Antibody mutations against a Lactobacillaceae GTP cyclohydrolase

The target is GTP cyclohydrolase from Lactobacillaceae: MFENNRNRFATYGVIAQIPGELIDQVWSIIDNNLQGIFPLGQTLAFQLTNHNGTISYDYIQDNDVVASFDTDFPSDPGYPDLLLAYDDGENQTILLPDEANNN

The starting antibody Fv, numbered sequentially along each chain: VH: EVQLVQSGAEVKKPGESLKISCKGSGYKFTYRPIGWVRQMPGKGLEWMGVIYPHESDTRYSPSFQGQVTISADKSISTAYLQWSSLKASDTAMYYCARVTLLYYFGNELPYLDVWGKGTTVTVSS VL: QSVLTQPPSASGTPGQRVTISCSGSSSNSGFSIAYWYQQLPGTAPKLFIYRNDERASGVPDRFSGSKSGTSASLAISGLRSEDEADYYCAADDLSLGVVVFGTGTKVTVL

Structure prediction before any mutation:
Amino acid sequence: MFENNRNRFATYGVIAQIPGELIDQVWSIIDNNLQGIFPLGQTLAFQLTNHNGTISYDYIQDNDVVASFDTDFPSDPGYPDLLLAYDDGENQTILLPDEANNN
Amino acid sequence: EVQLVQSGAEVKKPGESLKISCKGSGYKFTYRPIGWVRQMPGKGLEWMGVIYPHESDTRYSPSFQGQVTISADKSISTAYLQWSSLKASDTAMYYCARVTLLYYFGNELPYLDVWGKGTTVTVSS
Amino acid sequence: QSVLTQPPSASGTPGQRVTISCSGSSSNSGFSIAYWYQQLPGTAPKLFIYRNDERASGVPDRFSGSKSGTSASLAISGLRSEDEADYYCAADDLSLGVVVFGTGTKVTVL
Repeated sequence: MFENNRNRFATYGVIAQIPGELIDQVWSIIDNNLQGIFPLGQTLAFQLTNHNGTISYDYIQDNDVVASFDTDFPSDPGYPDLLLAYDDGENQTILLPDEANNN
Repeated sequence: EVQLVQSGAEVKKPGESLKISCKGSGYKFTYRPIGWVRQMPGKGLEWMGVIYPHESDTRYSPSFQGQVTISADKSISTAYLQWSSLKASDTAMYYCARVTLLYYFGNELPYLDVWGKGTTVTVSS
Repeated sequence: QSVLTQPPSASGTPGQRVTISCSGSSSNSGFSIAYWYQQLPGTAPKLFIYRNDERASGVPDRFSGSKSGTSASLAISGLRSEDEADYYCAADDLSLGVVVFGTGTKVTVL
């Protein structure tokens, strides 16, 4: 899952709320820090938290923080609390949780 | 409840082999690294190394590289610490601990959120 | 060279504030995050402080952490007899990519 040889997308809901740099950071985390280290299922969850004015991504599995990724990107109260990454076997998409129910 | 259950105390002679275990329960074992920490009698804590059970990647502290083997059997949620030939200086308490990773500006910073109760290893003639 | 130095002991009476320092060498100047572990006598260590100043779940708010440069500090306000333990700081040695524990501080409640 999440092999870096597939088409990668973000939903309009994600693009509207989050800068492209933070979207790119999710893919960088998957490729450089998760792949081969952790088992990757079809859906990955990333919690956004504010640590001293900057965004941290918490990689969540079964309501547990597995790993945390501090960034230098400023936090913004308009950012969502959670992002999902979904791999349907052909396409990989970053989406909001409420978009996962709109198939 | 998350628990790490370590194998019982061991009394050994120099030159003998030993494999001690750490069984994780209450979480998905392959989703967390397991670290090993030595504490010699009356001394502080020493980092030995870590295993990432998914593909059995291991990383050793330089002081322990080639001195011990860290392994895991993910089918039974168990990590191992192993010596091929024990020395009297291996007499210590050995802890396993579950790791949470913090990546801080590209640097991996593990911390130990759940600890086993330890396994006492005594090596004497 | 990968040394985190702590005072070997600290003491106080119940209700006092005790502060434990954790000092890195120049080779540790690359670490930015300190962690603190409590080890009660005869027991395994327990995570108390992570990310310099965040308390682990169940840790009383009288424990606080801070970090400035290559120096970290753990403070215990309102010292209680159950706080008598060994306390270890920990950090990553960025030059070696390994965890380093501090030398440890035995806290005694008088």

All structures and outcomes here are computed predictions, not measurements.

Is heavy Y52->M predicted to bind worse than the starting template? No, they're comparable. In CDR-H2, methionine lies against target I37 as tyrosine does, so this hydrophobic contact seems not to need a ring. The template stays.

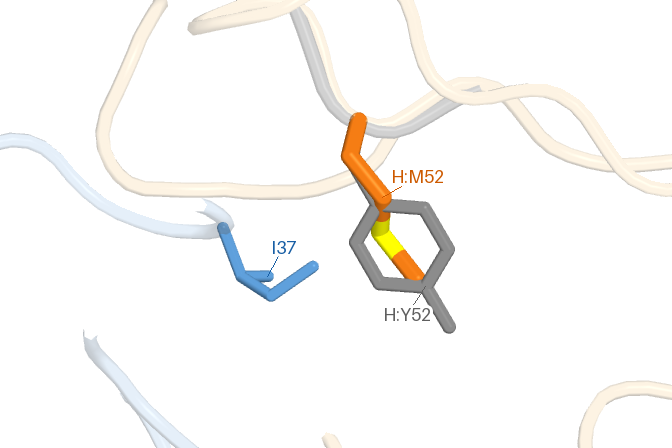
Heavy Y52->M beside target I37, with the old side chain gray, the new one orange and target residues blue. Dashes in these pictures mark polar contacts in a single prediction; the discussion ignores those that don't recur across predictions.

Would heavy Y103->P change predicted binding? Yes, it is far weaker, with no reliable binding mode. This CDR-H3 tyrosine touches target N33 and F69, and its backbone hydrogen-bonds to the backbone of target S68 and D70. Proline lacks an amide hydrogen and probably breaks that pairing.

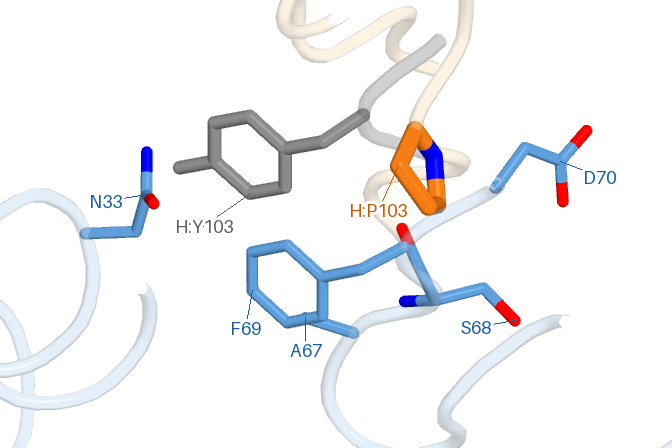
Heavy Y103->P, laid onto the earlier pose, with target N33 and A67 through D70.

True or false: with heavy Y31->H/Y103->F/E108->M, predicted binding falls below the template's. False; it improves, making this the template. Heavy F103 keeps tyrosine's contacts and adds target A67. Heavy H31, in CDR-H1, still meets target P39 and Q61, while position 108 makes no lasting contact either way. This candidate alone cannot apportion the credit.

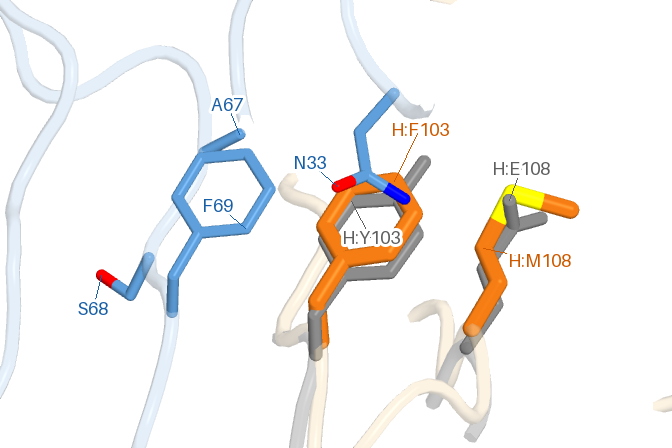
Heavy Y103->F/E108->M with target N33, A67, S68 and F69.

Would heavy F103->V tighten or loosen the modelled grip? Loosen it. Valine preserves the backbone bonds and the contact with target F69, but loses target N33 and A67. It is probably too short to fill the site.

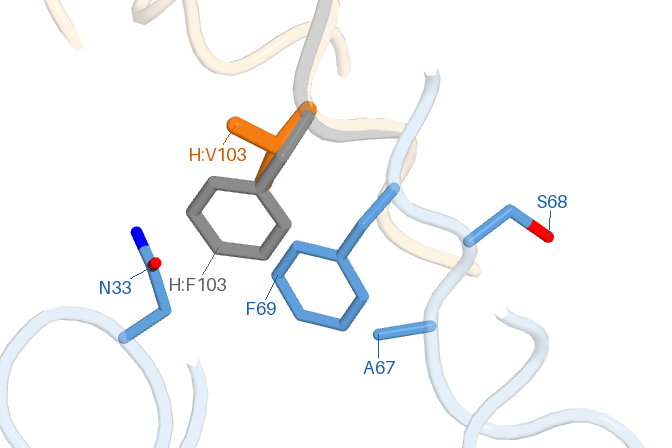
Heavy F103->V with target N33, A67, S68 and F69.

Does heavy K28->S push predicted affinity up or down? Up, and the mutation is kept. CDR-H1 gives up a salt bridge to target D62, and serine only grazes target Q61. However, heavy T30 now rests on target P39, and heavy H31 hydrogen-bonds to that proline's backbone. The loop may settle better without lysine.

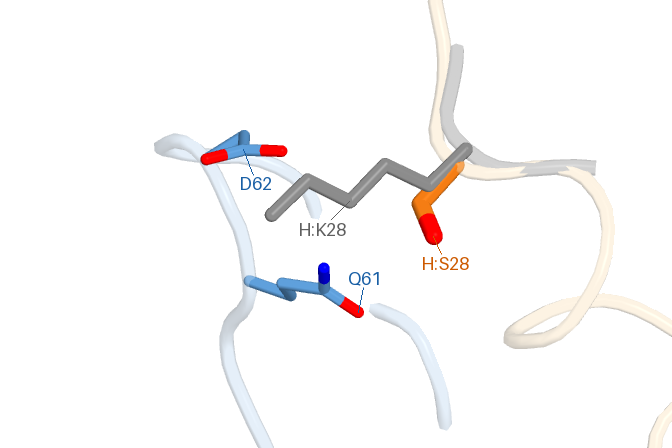
Heavy K28->S with target Q61 and D62.

Is heavy S28->K/F103->Y with light D92->N expected to bind worse than the template? Yes, it is worse. The salt bridge to target D62 returns, but tyrosine misses target A67. Light position 92, in CDR-L3, has no stable contact before or after. Undoing two earlier mutations plausibly explains the decline.

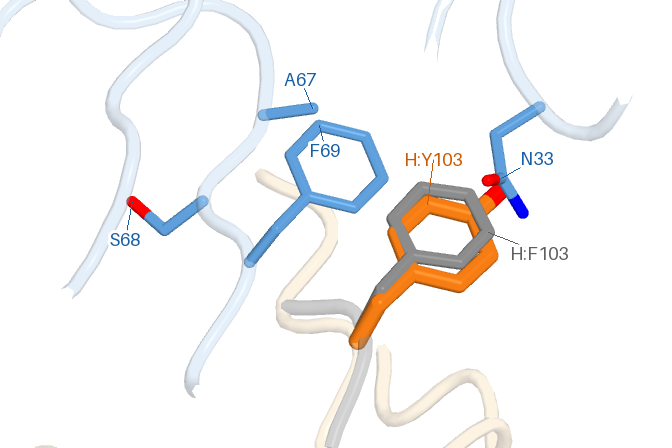
Heavy F103->Y with target N33, A67, S68 and F69.

Does light R51->P weaken predicted binding? Yes, greatly. This CDR-L2 arginine forms a salt bridge with target D70 and hydrogen bonds with target H51, S56 and S68. Proline has neither the charge nor the reach, and keeps none of them.

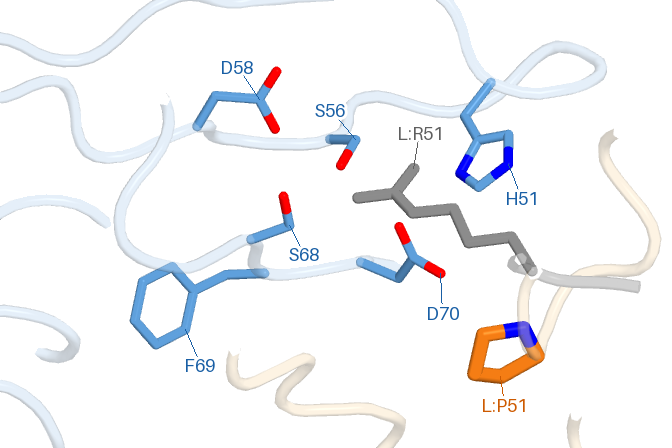
Light R51->P with target H51, S56, D58 and S68 through D70.

Would heavy R32->Q/R98->S/L102->P make any difference to modelled binding? Yes, it becomes far weaker, and no trustworthy complex emerges. Both arginines form salt bridges with target D64 in the template, and heavy L102 rests on target S68. Losing the charges could be responsible, as could a proline amid the paired CDR-H3 backbone.

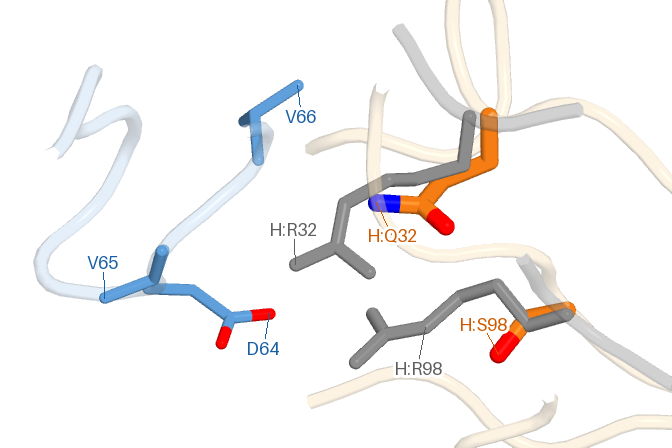
Heavy R32->Q/R98->S, laid onto the earlier pose, with target D64, V65 and V66.

True or false: heavy E55->T/L101->A/F105->K is predicted to bind less well than the template. True, by a wide margin. Alanine keeps the backbone bond to target S68 but loses leucine's contact with target F38. Lysine gives up phenylalanine's packing against target T71 and D72, and threonine only brushes target G36 and I37, where glutamate lay against G36. The packing losses probably add up.

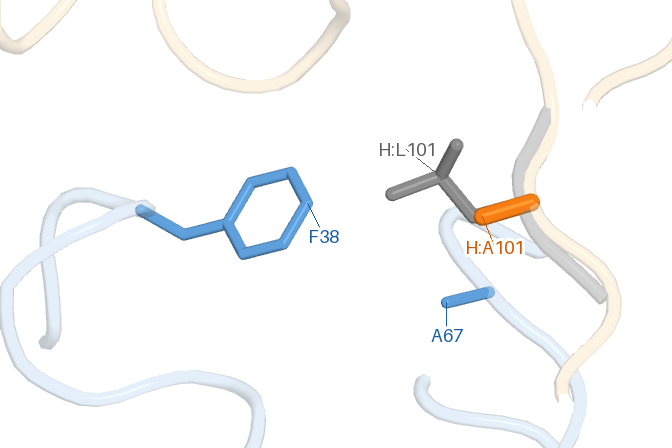
Heavy L101->A with target F38 and A67.

Would heavy H31->F/Y52->R/F105->I tighten or loosen the predicted hold? Loosen it sharply, leaving no dependable placement on the target. Phenylalanine cannot make histidine's hydrogen bond to target P39, arginine brings charge toward hydrophobic target I37, and isoleucine removes the ring beside target T71 and D72. Any of these could contribute.

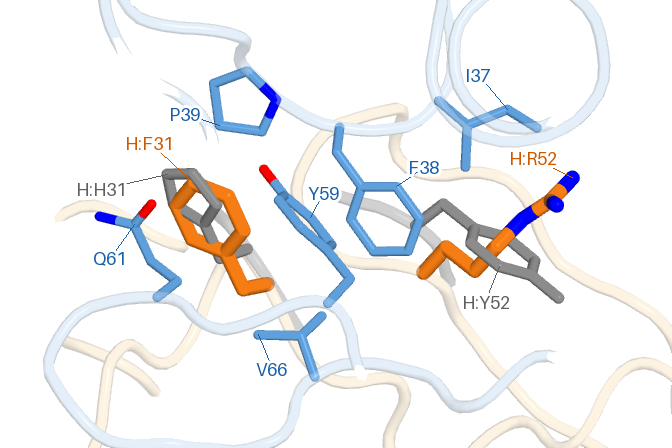
Heavy H31->F/Y52->R with target I37, F38, P39, Y59, Q61 and V66.

Does heavy R32->D raise or lower computed affinity? It lowers it. Arginine pairs with target D64, hydrogen-bonds to the backbone of target V65 and lies against target V66. Aspartate retains only a faint touch on V66, and its charge probably suits this acidic patch poorly.

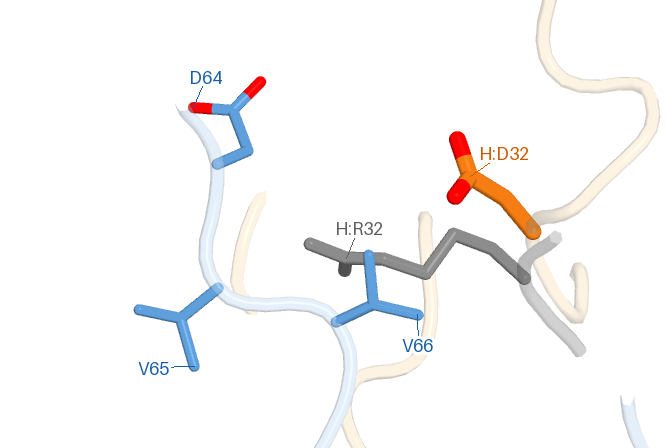
Heavy R32->D with target D64, V65 and V66.

Is heavy F103->Y, on its own, a worse binder in the model? Yes, it is worse. The backbone bonds and contacts with target N33 and F69 survive, but this residue no longer meets target A67. Only a hydroxyl is added, suggesting that the site prefers a nonpolar ring and that phenylalanine helped the earlier triple mutation.

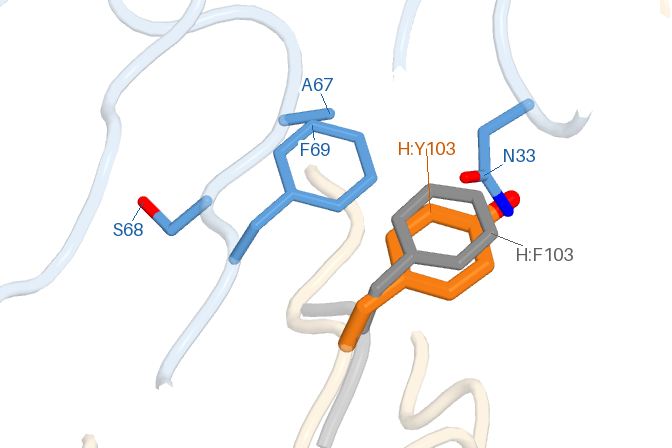
Heavy F103->Y with target N33, A67, S68 and F69.

Would heavy Y104->G alter predicted binding? No, essentially not, so the template stands. Tyrosine lies against target D70, while glycine hardly reaches it, suggesting that the ring adds little. Heavy F103 also loses target A67 here, so that contact alone cannot explain the preference for phenylalanine.

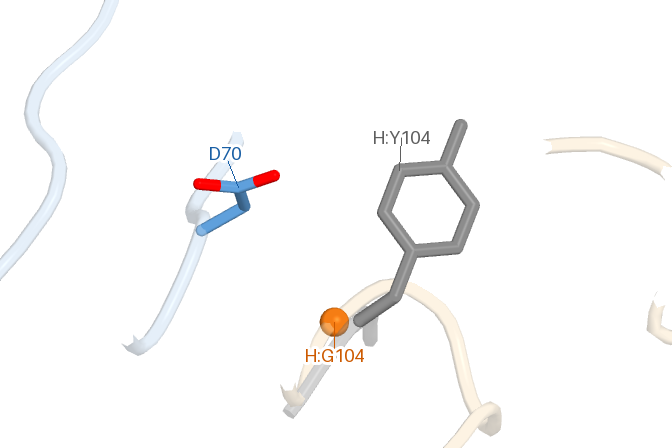
Heavy Y104->G with target D70.

True or false: heavy Y104->H leaves predicted binding weaker than the template's. False; it is far stronger, and this becomes the template. Histidine hydrogen-bonds to target D70, where tyrosine only packed, and heavy F105 now touches D70 too. A donor placed at the carboxylate apparently outweighs the hydrogen bond lost between light R51 and target S68.

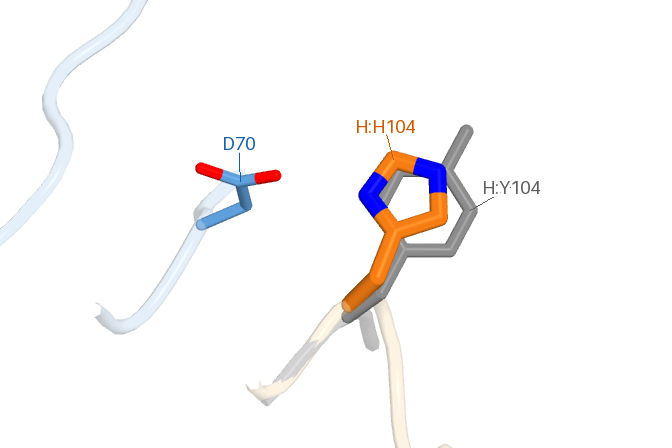
Heavy Y104->H with target D70.

Would heavy L102->Y with light R51->Y/E54->H tighten or loosen the computed grip? Loosen it greatly. Heavy Y102 adds contacts with target H51 and D70, including a hydrogen bond to D70. But light Y51 trades the D70 salt bridge for a hydrogen bond to target S68, and light H54 loses glutamate's hydrogen bond to target H51. The light-chain losses likely dominate, though these mutations are not separated.

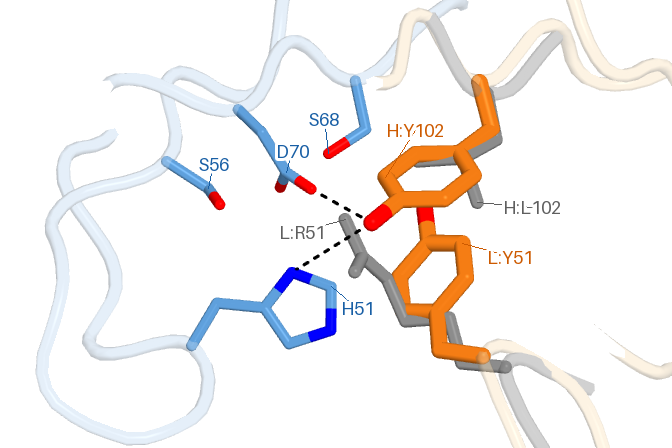
Light R51->Y and heavy L102->Y with target H51, S56, S68 and D70.

The best design carries heavy K28->S/Y31->H/Y103->F/Y104->H/E108->M and is predicted to bind far better than the start: VH: EVQLVQSGAEVKKPGESLKISCKGSGYSFTHRPIGWVRQMPGKGLEWMGVIYPHESDTRYSPSFQGQVTISADKSISTAYLQWSSLKASDTAMYYCARVTLLFHFGNMLPYLDVWGKGTTVTVSS VL: QSVLTQPPSASGTPGQRVTISCSGSSSNSGFSIAYWYQQLPGTAPKLFIYRNDERASGVPDRFSGSKSGTSASLAISGLRSEDEADYYCAADDLSLGVVVFGTGTKVTVL

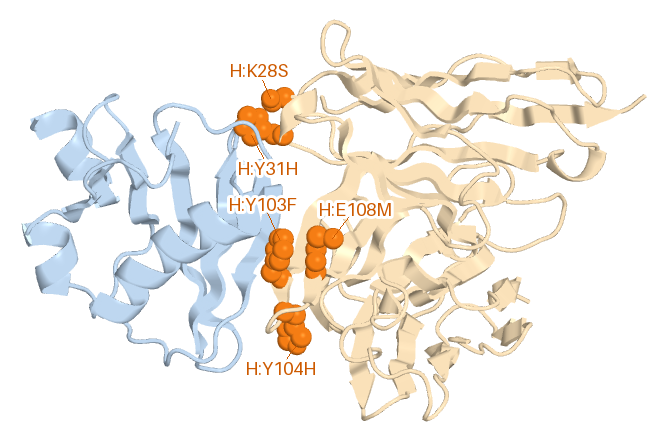
The final complex, with the target pale blue, the binder pale orange and side chains that differ from the start as orange spheres.

What does this target want from a binder? The predictions favor a CDR-H3 backbone, at heavy 101 and 103, paired with the target strand from V66 to D70. They favor phenylalanine at heavy 103 over tyrosine or valine, and histidine at heavy 104 to bond with target D70. Arginines suit the acidic sites: light 51 at target D70, and heavy 32, probably with heavy 98, at target D64. Serine beats lysine at heavy 28, so not every salt bridge pays.

Heavy 52 accepts tyrosine or methionine against target I37. Histidine at heavy 31 and bulky hydrophobic residues at heavy 101 and 105 look worth keeping, though they change only in combinations. The predictions argue against proline in the paired stretch or at light 51, negative charge at heavy 32, and stripping several packing contacts at once.